# Side-chain replacements in a minibinder against an acyl-CoA thioester hydrolase

The target, an acyl-CoA thioester hydrolase from Pseudonocardiaceae: MGVSTRIEVRGYELDSLGHVNHAVYHQYGEVARMKAFAVAGCDWDELMRRRIGPVLLSTTVNFRAELRGGDVVDVSCAAKFGTGKTFTLEQQIVKVDGTVSAEMYGVFGVMDLDARKLFADPRATLESAGLDMGVLLDG

The starting design, a 94-residue minibinder: GPVFGEDSVVALVNPEYIGDEEDALDVIRGPGSLFPDNLRLFMASVAAVVRALADVLTDDDLDAILRVGRELRPDDADEFERQYRALVEAVKNQ

This is the structural model for those sequences.
């Protein structure tokens, strides 16, 4: 179901009550997305040479259960492409005991960095730069 | 820290990457397909878009968002519309 990343919650990521704060959940999401793009074969130098920038337009997070220091989680990342200028990355943060900690949904575009406009076909644009977006598809 | 449970939702939008109404509609279409059983999550995403772009969306743009949202959610379109109109009213009165 897409690409998964295992993360151990570190002590420096905790608030004074021993809980993972809001910003850290977004950081876990970003780490997992970067790994997913790496698995898809993303060459960031090639994207920059082509002036192609994937950009996060919107993120929605549903917080289901707290994380504590020493928790181990898997962060999933699966892509869905439609017919417009955007695509989505669906993510879950799940503890090793199966508890869903958060559900995260990112809406992305692919920006022409010179024109500062979104490309009309994000999947085709990424694939032209060498990414295999098929490895990120759900199911 | 975050509030946990079925009611704990945060939605954020990066408006610098959303150039016009058509881009805003595309952003909304993504969550519409992801949250078929959860109007609250969809509304959180829509609210983030409307608030982030309040200075640039016209009344016609806001009407277009309503129409797209209803099309994306045929099973709860009337409830979406009620919540959406309340959202727009709140944004205009700020």
């Amino acid at each position: 179901m897409g690409v998964s990343t295992r993360i151990e919650v570190r002590g420096y990521e905790l608030d004074s009550l021993g809980h993972v704060n809001h910003a850290v959940y977004h950081q876990y999401g970003e780490v997992a997305r970067m790994k997913a793009f790496a698995v898809a074969g993303c060459d960031w130098d090639e994207l920059m040479r082509r002036r192609i920038g994937p950009v996060l337009l919107s993120t929605t997070v549903n917080f289901r259960a707290e994380l504590r220091g020493g928790d181990v989680v898997d962060v999933s990342c699966a892509a869905k492409f439609g017919t417009g200028k955007t695509f989505t990355l669906e993510q879950q943060i799940v503890k090793v005991d199966g508890t869903v900690s958060a559900e995260m949904y990112g809406v992305f575009g692919v920006m022409d960095l010179d024109a500062r406009k979104l490309f009309a076909d994000p999947r085709a644009t990424l694939e032209s730069a060498g990414l295999d977006m098929g490895v990120l598809l759900d199911g | 820290g975050p509030v946990f449970g079925e009611d704990s939702v945060v939605a954020l939008v990066n408006p610098e990457y959303i150039g016009d109404e058509e881009d805003a509609l595309d952003v909304i279409r993504g969550p519409g397909s992801l949250f078929p059983d959860n109007l609250r999550l969809f509304m959180a995403s829509v609210a983030a878009v409307v608030r982030a772009l309040a200075d640039v969306l016209t009344d016609d743009d806001l009407d277009a968002i309503l129409r797209v949202g209803r099309e994306l959610r045929p099973d709860d379109a009337d409830e979406f519309e009620r919540q959406y109109r309340a959202l727009v009213e709140a944004v205009k009165n700020q």

The site centered on an exposed target strand running from Val55 to Phe63. The binder laid its own strand, Ser8 to Asn14, alongside it and paired with it through backbone hydrogen bonds. Target His22 and Phe63 lay at one end, and a nonpolar patch of target Val55, Leu57 and Met111 at the other. The binder's first helix crossed the adjoining sheet and reached target Lys85.

All structures and effects on binding described here were computed, and none has been tested experimentally.

## Phe4Tyr + Ser8Thr

Phe4Tyr + Ser8Thr was predicted to be strongly deleterious relative to the starting design. Binder Phe4 had rested against target Tyr25 and the stretch from Phe63 to Glu66, while binder Ser8 made a backbone hydrogen bond with target Phe63. The variant had no reliable modeled placement. A hydroxyl on the ring or a branch at position 8 may have crowded this end of the interface, but neither was tested separately.

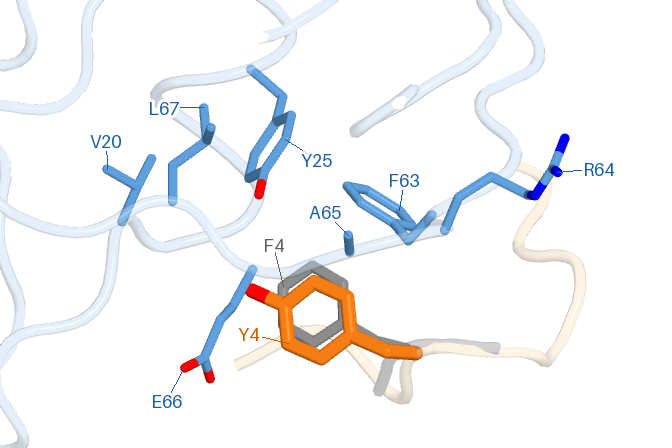
Phe4Tyr near target Tyr25, Phe63, Arg64, Ala65 and Glu66, with the old side chain in gray, the new one in orange and target residues in blue. Each close-up shows one of several predicted models, with close polar atoms joined by dashes; a bond that most other predictions lack is treated as absent in the text.

## Glu16Gln + Glu22Tyr

The predicted effect of Glu16Gln + Glu22Tyr was neutral. Binder Glu16 had only grazed target Arg116, and glutamine found no lasting partner. Binder Tyr22 packed against target Leu57 and Thr86, where glutamate had merely brushed target Lys85. The binder shifted, gaining a salt bridge from its Glu21 to target Lys85 but losing backbone bonds to target Val61 and Phe63. Gains along the helix may have been canceled by losses along the strand.

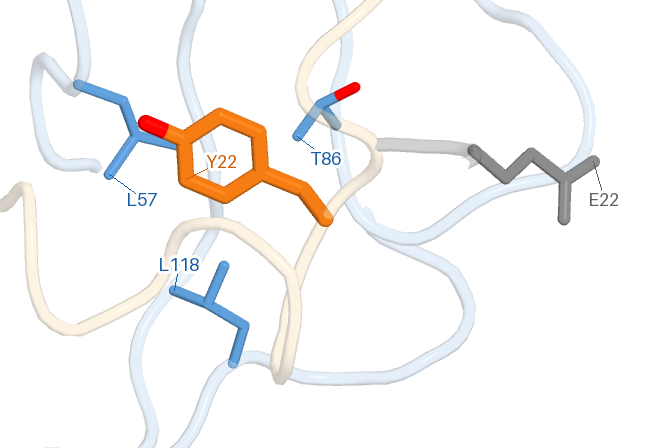
Glu22Tyr with target Leu57, Thr86 and Leu118, the old binder superimposed on the new pose.

## Val10Glu

Val10Glu was predicted to be neutral. Binder Val10 had packed against target His22 and Phe63. Glutamate gave up that packing for a hydrogen bond to target His26 and kept the backbone bond to target Val61. Histidine can donate a hydrogen bond to a carboxylate, so this looked like an even exchange of nonpolar for polar contact. The starting design stayed in place.

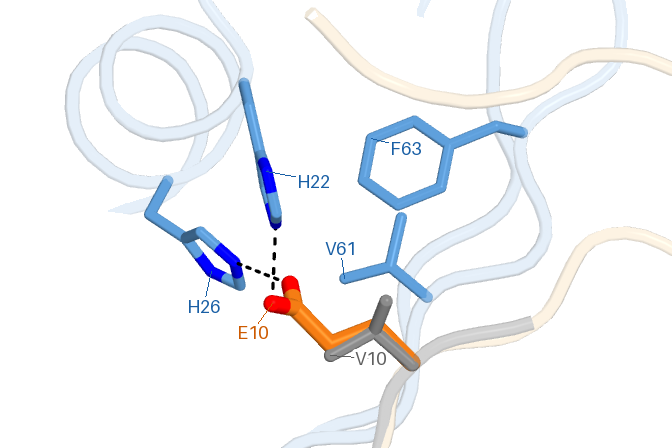
Val10Glu with target His22, His26, Val61 and Phe63.

## Ser8His + Val27Trp

Together, Ser8His + Val27Trp were predicted to be deleterious. Binder Ser8 had paired with the backbone of target Phe63, and binder Val27 had packed against target Leu57. Both replacements put rings where small side chains had been. Crowding was a plausible cause, although the modeled complex was too uncertain to show where.

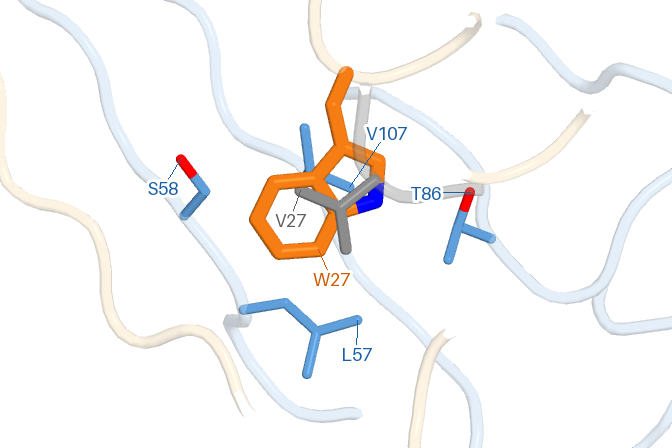
Val27Trp near target Leu57, Ser58, Thr86 and Val107.

## Leu12Tyr

Leu12Tyr alone was predicted to be strongly deleterious. Binder Leu12 sat within the paired strand, packing against target Thr59 and bonding through its backbone to target Ser58 and Thr59. With tyrosine, no dependable binding arrangement emerged. A long, rigid aromatic side chain may fit this spot less readily than leucine.

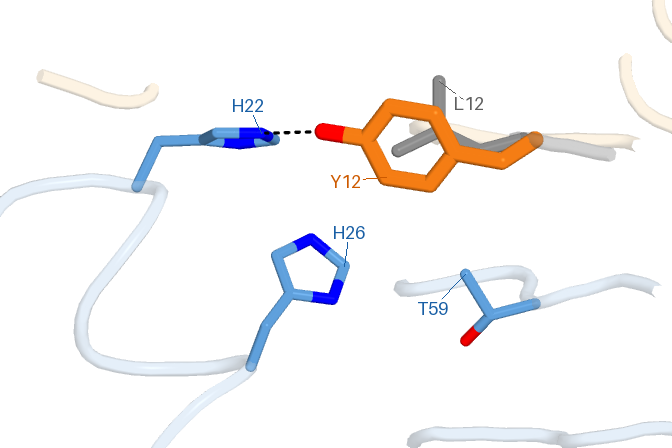
Leu12Tyr near target His22, His26 and Thr59.

## Asn14Gln + Asp26Met

A strongly deleterious effect was predicted for Asn14Gln + Asp26Met. Binder Asn14 had hydrogen-bonded to the backbone of target Leu56 and paired with target Leu57, while binder Asp26 lightly touched target Lys85 and Thr86. The variant's position on the target was unresolved. Glutamine's extra carbon could have misplaced the amide, or methionine could have removed a useful negative charge near the lysine.

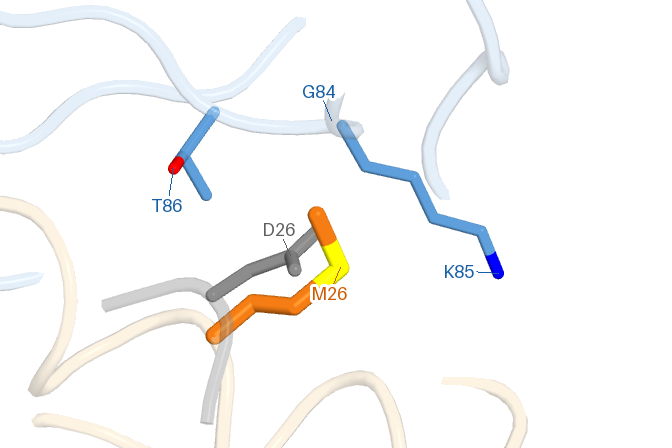
Asp26Met near target Gly84, Lys85 and Thr86.

## Asp26Val + Leu41Ile

Asp26Val + Leu41Ile was predicted to be strongly deleterious. Binder Asp26 again lost its charge beside target Lys85, and binder Leu41, which had packed against target Asn62, changed shape. No trustworthy pose remained to explain the result. Valine and isoleucine both branch close to the backbone and suit helices less well than leucine, so the binder's own structure might have suffered.

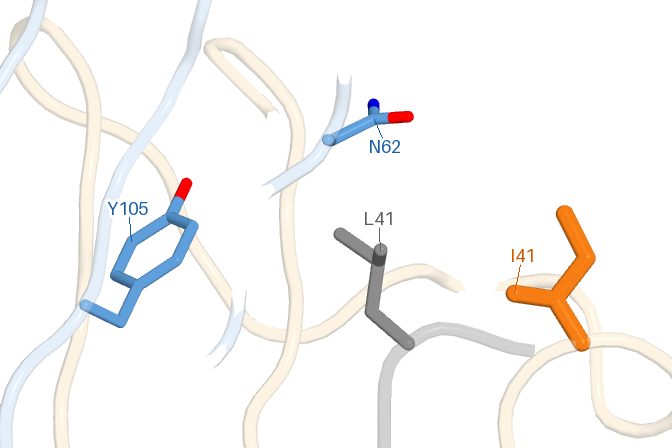
Leu41Ile near target Asn62 and Tyr105, the variant superimposed on the earlier design's pose.

## Phe4Ile + Tyr17Phe

Phe4Ile + Tyr17Phe was predicted to be beneficial, and it became the best design so far. Binder Ile4 kept only target Ala65 from phenylalanine's broad footprint. Binder Phe17 still packed against target Leu57 and Met111, and exchanged target Val55 for Leu118, a nonpolar setting compatible with a plain ring.

The binder also moved. Its Ala11 paired with target Thr59 and its Asp26 bonded to target Thr86 and Tyr105, while the backbone bonds to target Val61 and Phe63 disappeared. The gain could not be assigned to either replacement alone.

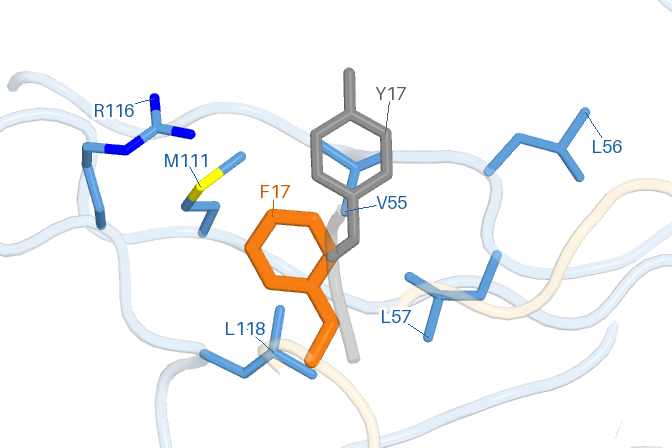
Tyr17Phe with target Val55, Leu57, Met111 and Leu118.

## Leu12Tyr + Phe17Tyr

Against this new best design, Leu12Tyr + Phe17Tyr was predicted to be strongly deleterious. Binder Leu12 now only skimmed target Leu57, whereas Tyr12 hydrogen-bonded to target His22, packed against target His26 and Thr59, and bonded to the strand through its backbone. Binder Tyr17 traded target Leu118 for Val55. The pose shifted, rearranging the contacts of binder Asp26 and Pro31. These contacts did not explain the penalty, though the earlier result for Leu12Tyr alone cast suspicion on position 12.

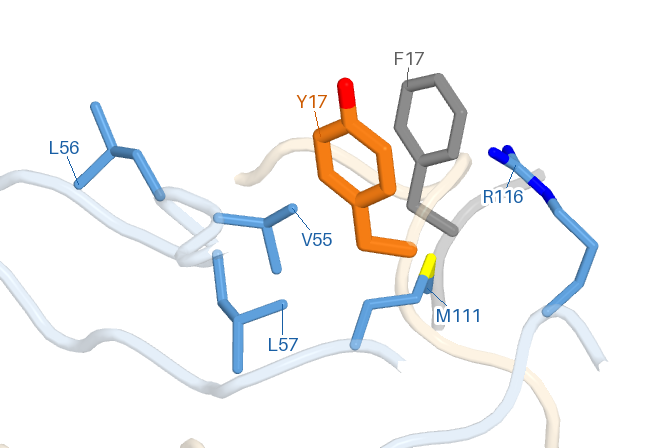
Phe17Tyr with target Val55, Leu57 and Met111, the old binder superimposed on the new pose.

## Val13Asn + Ser45Tyr

The prediction for Val13Asn + Ser45Tyr was strongly deleterious. Binder Val13 had lain lightly against target Leu57 and Ser58, and binder Ser45 against target Thr60. The variant could not be placed with confidence. Asparagine favors strands less than valine does, and tyrosine needs far more room than serine, so either could have been responsible.

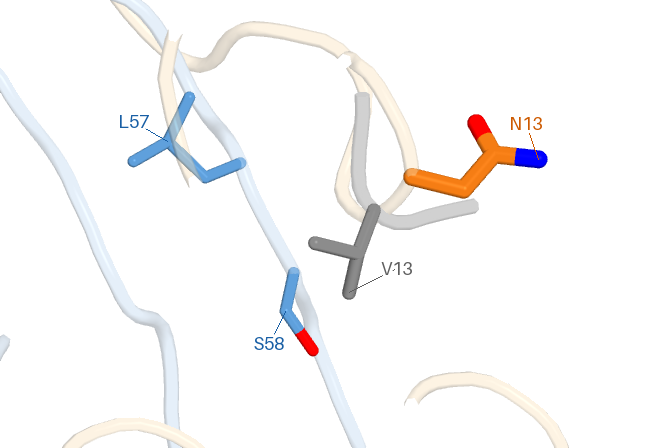
Val13Asn near target Leu57 and Ser58, the variant superimposed on the earlier design's pose.

## Val13Gln + Phe35Asn

Val13Gln + Phe35Asn was predicted to be strongly deleterious. Binder Val13 had made only glancing contact, but binder Phe35 had packed against target Asn62 and Glu103. No convincing pose was found. Turning both nonpolar side chains into amides may have weakened packing against the target or within the binder.

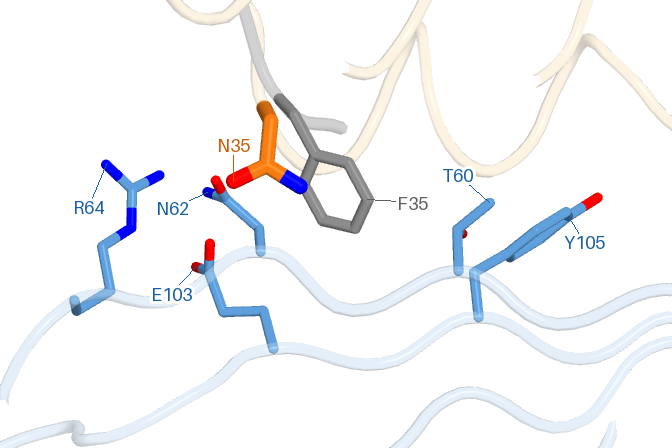
Phe35Asn near target Thr60, Asn62, Glu103 and Tyr105, the variant superimposed on the earlier design's pose.

## Val9Ile + Phe17Trp

For Val9Ile + Phe17Trp, the predicted effect was strongly deleterious. Binder Ile9, like valine, only brushed the target strand around Thr59 and Thr60. Binder Trp17 kept target Leu57 and Met111 but lost Leu118. The larger ring thus found no new packing partner, although such modest contact changes did not account for so large a penalty.

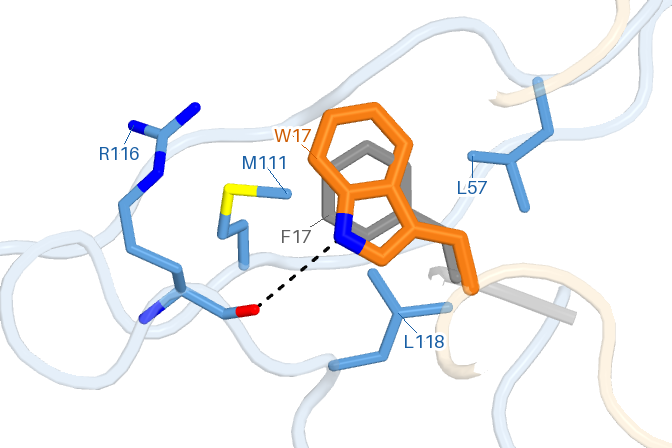
Phe17Trp with target Leu57, Met111, Arg116 and Leu118.

## Pro31Ile

Pro31Ile was predicted to be strongly beneficial and was carried forward. Binder Pro31, in the first helix, had packed against target Thr60 and Tyr105, whereas isoleucine only grazed target Ser58 and Val107. The binder repositioned: its Ser8 regained the backbone bond with target Phe63, and its Ile4 packed against target His22 and Phe63. The bonds from binder Ala11 to target Thr59 and from binder Asp26 to target Thr86 were among the contacts given up.

The benefit therefore seemed indirect. Proline lacks a backbone NH and constrains a helix, so removing it may have let the helix and strand settle better together.

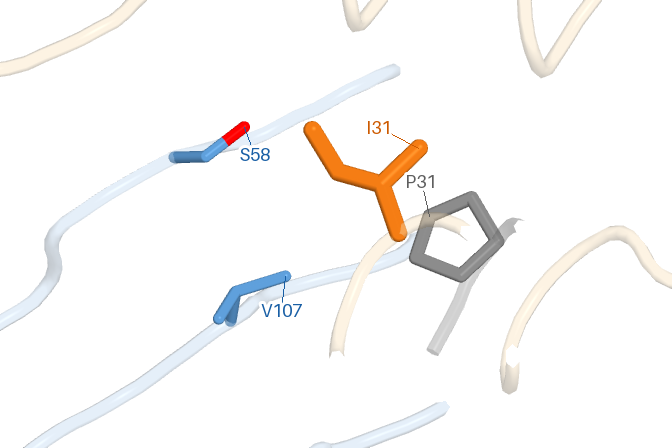
Pro31Ile with target Ser58 and Val107, the old binder superimposed on the new pose.

## Gly1Ser + Phe17Tyr

On the design carrying Ile31, Gly1Ser + Phe17Tyr was predicted to be neutral and was not kept. Binder position 1 had no persistent target contact with either residue. At binder position 17, both rings packed against target Val55, Leu57 and Met111. The hydroxyl appeared to matter little here, which cautioned against crediting the earlier gain to Tyr17Phe alone.

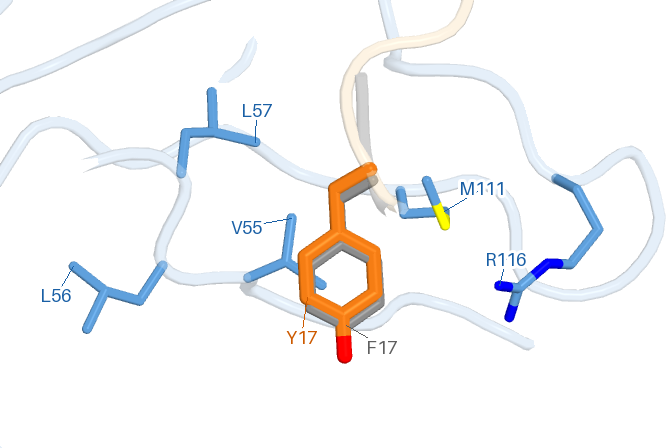
Phe17Tyr with target Val55, Leu57 and Met111.

## Glu22Ser + Arg40Gln

A neutral effect was predicted for Glu22Ser + Arg40Gln. Binder Ser22 hydrogen-bonded to target Lys85, which glutamate had touched only lightly. Binder Gln40 lost arginine's marginal contact with target Asn62. The new bond brought no net gain, perhaps because water competes well for a lysine at the rim of an interface.

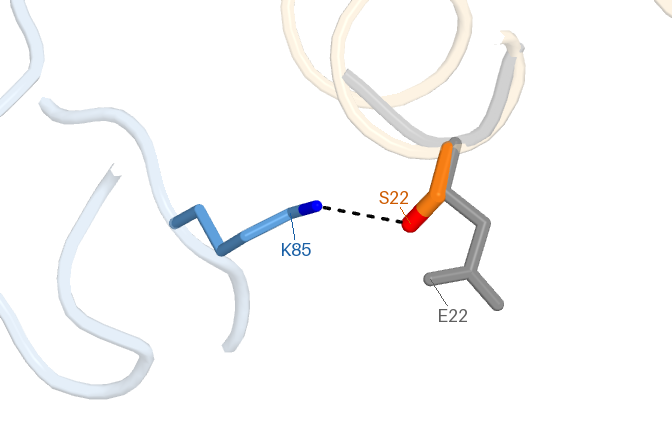
Glu22Ser with target Lys85.

## Glu16Met

Glu16Met was predicted to be deleterious. At binder position 16, both side chains only skirted target Arg116. Elsewhere, however, binder Asn14 lost its hydrogen bond to the backbone of target Leu56, and binder Ile4 lost contact with target His22. Uncharged glutamine had been tolerated in an earlier pair, so lost polarity or a disturbed loop seemed a likelier cause than lost charge alone.

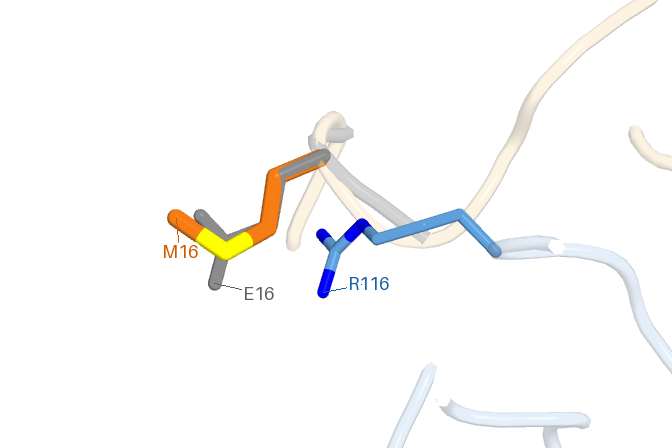
Glu16Met with target Arg116.

## Ser8Asp + Val10Glu

Ser8Asp + Val10Glu was predicted to be beneficial, making it the best design so far. Binder Asp8 kept serine's backbone bond to target Phe63, and added packing against that residue and a hydrogen bond to target His22. Binder Glu10 exchanged valine's packing on target Phe63 for a hydrogen bond to target His26, while staying paired with target Val61. Binder Ile4 lost its packing on target His22 and Phe63.

Giving each histidine a carboxylate without breaking the strand pairing plausibly explained the gain. Val10Glu alone had been neutral, but on a different design, so Ser8Asp could not take sole credit.

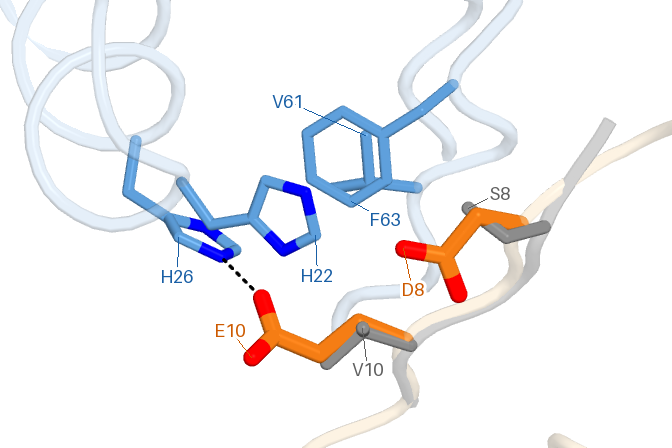
Ser8Asp and Val10Glu with target His22, His26, Val61 and Phe63.

## Leu12Phe + Leu34Ala

Leu12Phe + Leu34Ala was predicted to be strongly deleterious. Binder Phe12 retained leucine's packing and backbone bond with target Thr59. Binder Leu34 had spanned target Thr88, Glu90 and Tyr105, but alanine reached only Tyr105. Binder Asp26 also lost its bond to the backbone of target Lys85, while binder Glu10 gained packing on target Phe63. Reduced coverage of the sheet was a plausible cause, though every variant with a ring at position 12 had fared badly.

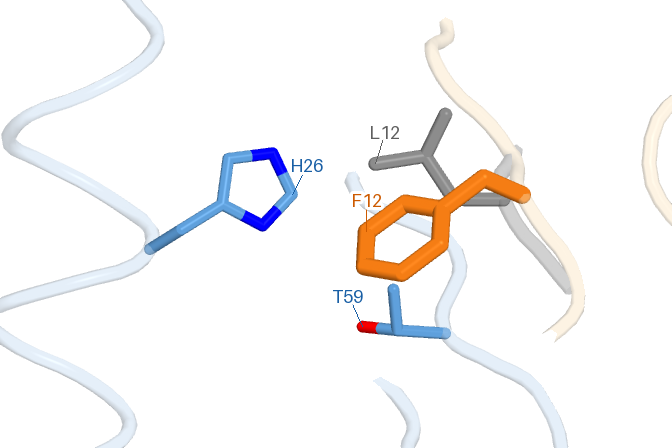
Leu12Phe with target His26 and Thr59.

## The resulting design and the target's preferences

The best design overall carried Phe4Ile + Ser8Asp + Val10Glu + Tyr17Phe + Pro31Ile. It had a confidently modeled interface and was predicted to bind much better than the starting design.

Its sequence: GPVIGEDDVEALVNPEFIGDEEDALDVIRGIGSLFPDNLRLFMASVAAVVRALADVLTDDDLDAILRVGRELRPDDADEFERQYRALVEAVKNQ

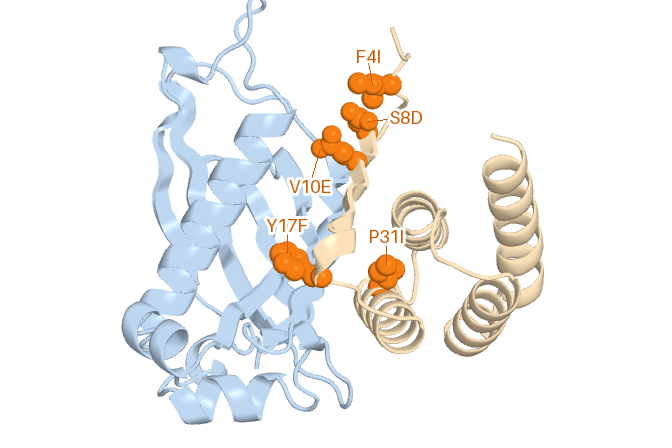
The whole final complex, with the target in pale blue, the binder in pale orange and the side chains that differ from the start as orange spheres.

The predictions favored a binder strand paired with target Leu57, Thr59, Val61 and Phe63 through binder positions 14, 12, 10 and 8. Along it, they favored carboxylates at 8 and 10 together, facing target His22 and His26, with leucine at 12, valine at 13 and asparagine at 14. Either phenylalanine or tyrosine at binder position 17 suited target Val55, Leu57 and Met111.

Beyond the strand, the preferred design had isoleucine instead of proline at 31, the largest predicted gain. It kept binder Val27, Leu34 and Phe35 as nonpolar cover for the target sheet, and binder Glu22, Asp23 and Asp26 around target Lys85, although position 22 tolerated other residues in paired replacements.

The clearest replacements to avoid were tyrosine at binder position 12 and methionine at 16, each predicted to be deleterious alone. Paired replacements argued more tentatively against tryptophan at 17 or 27, nonpolar residues at 26, amides at 13, and smaller side chains at 34 or 35.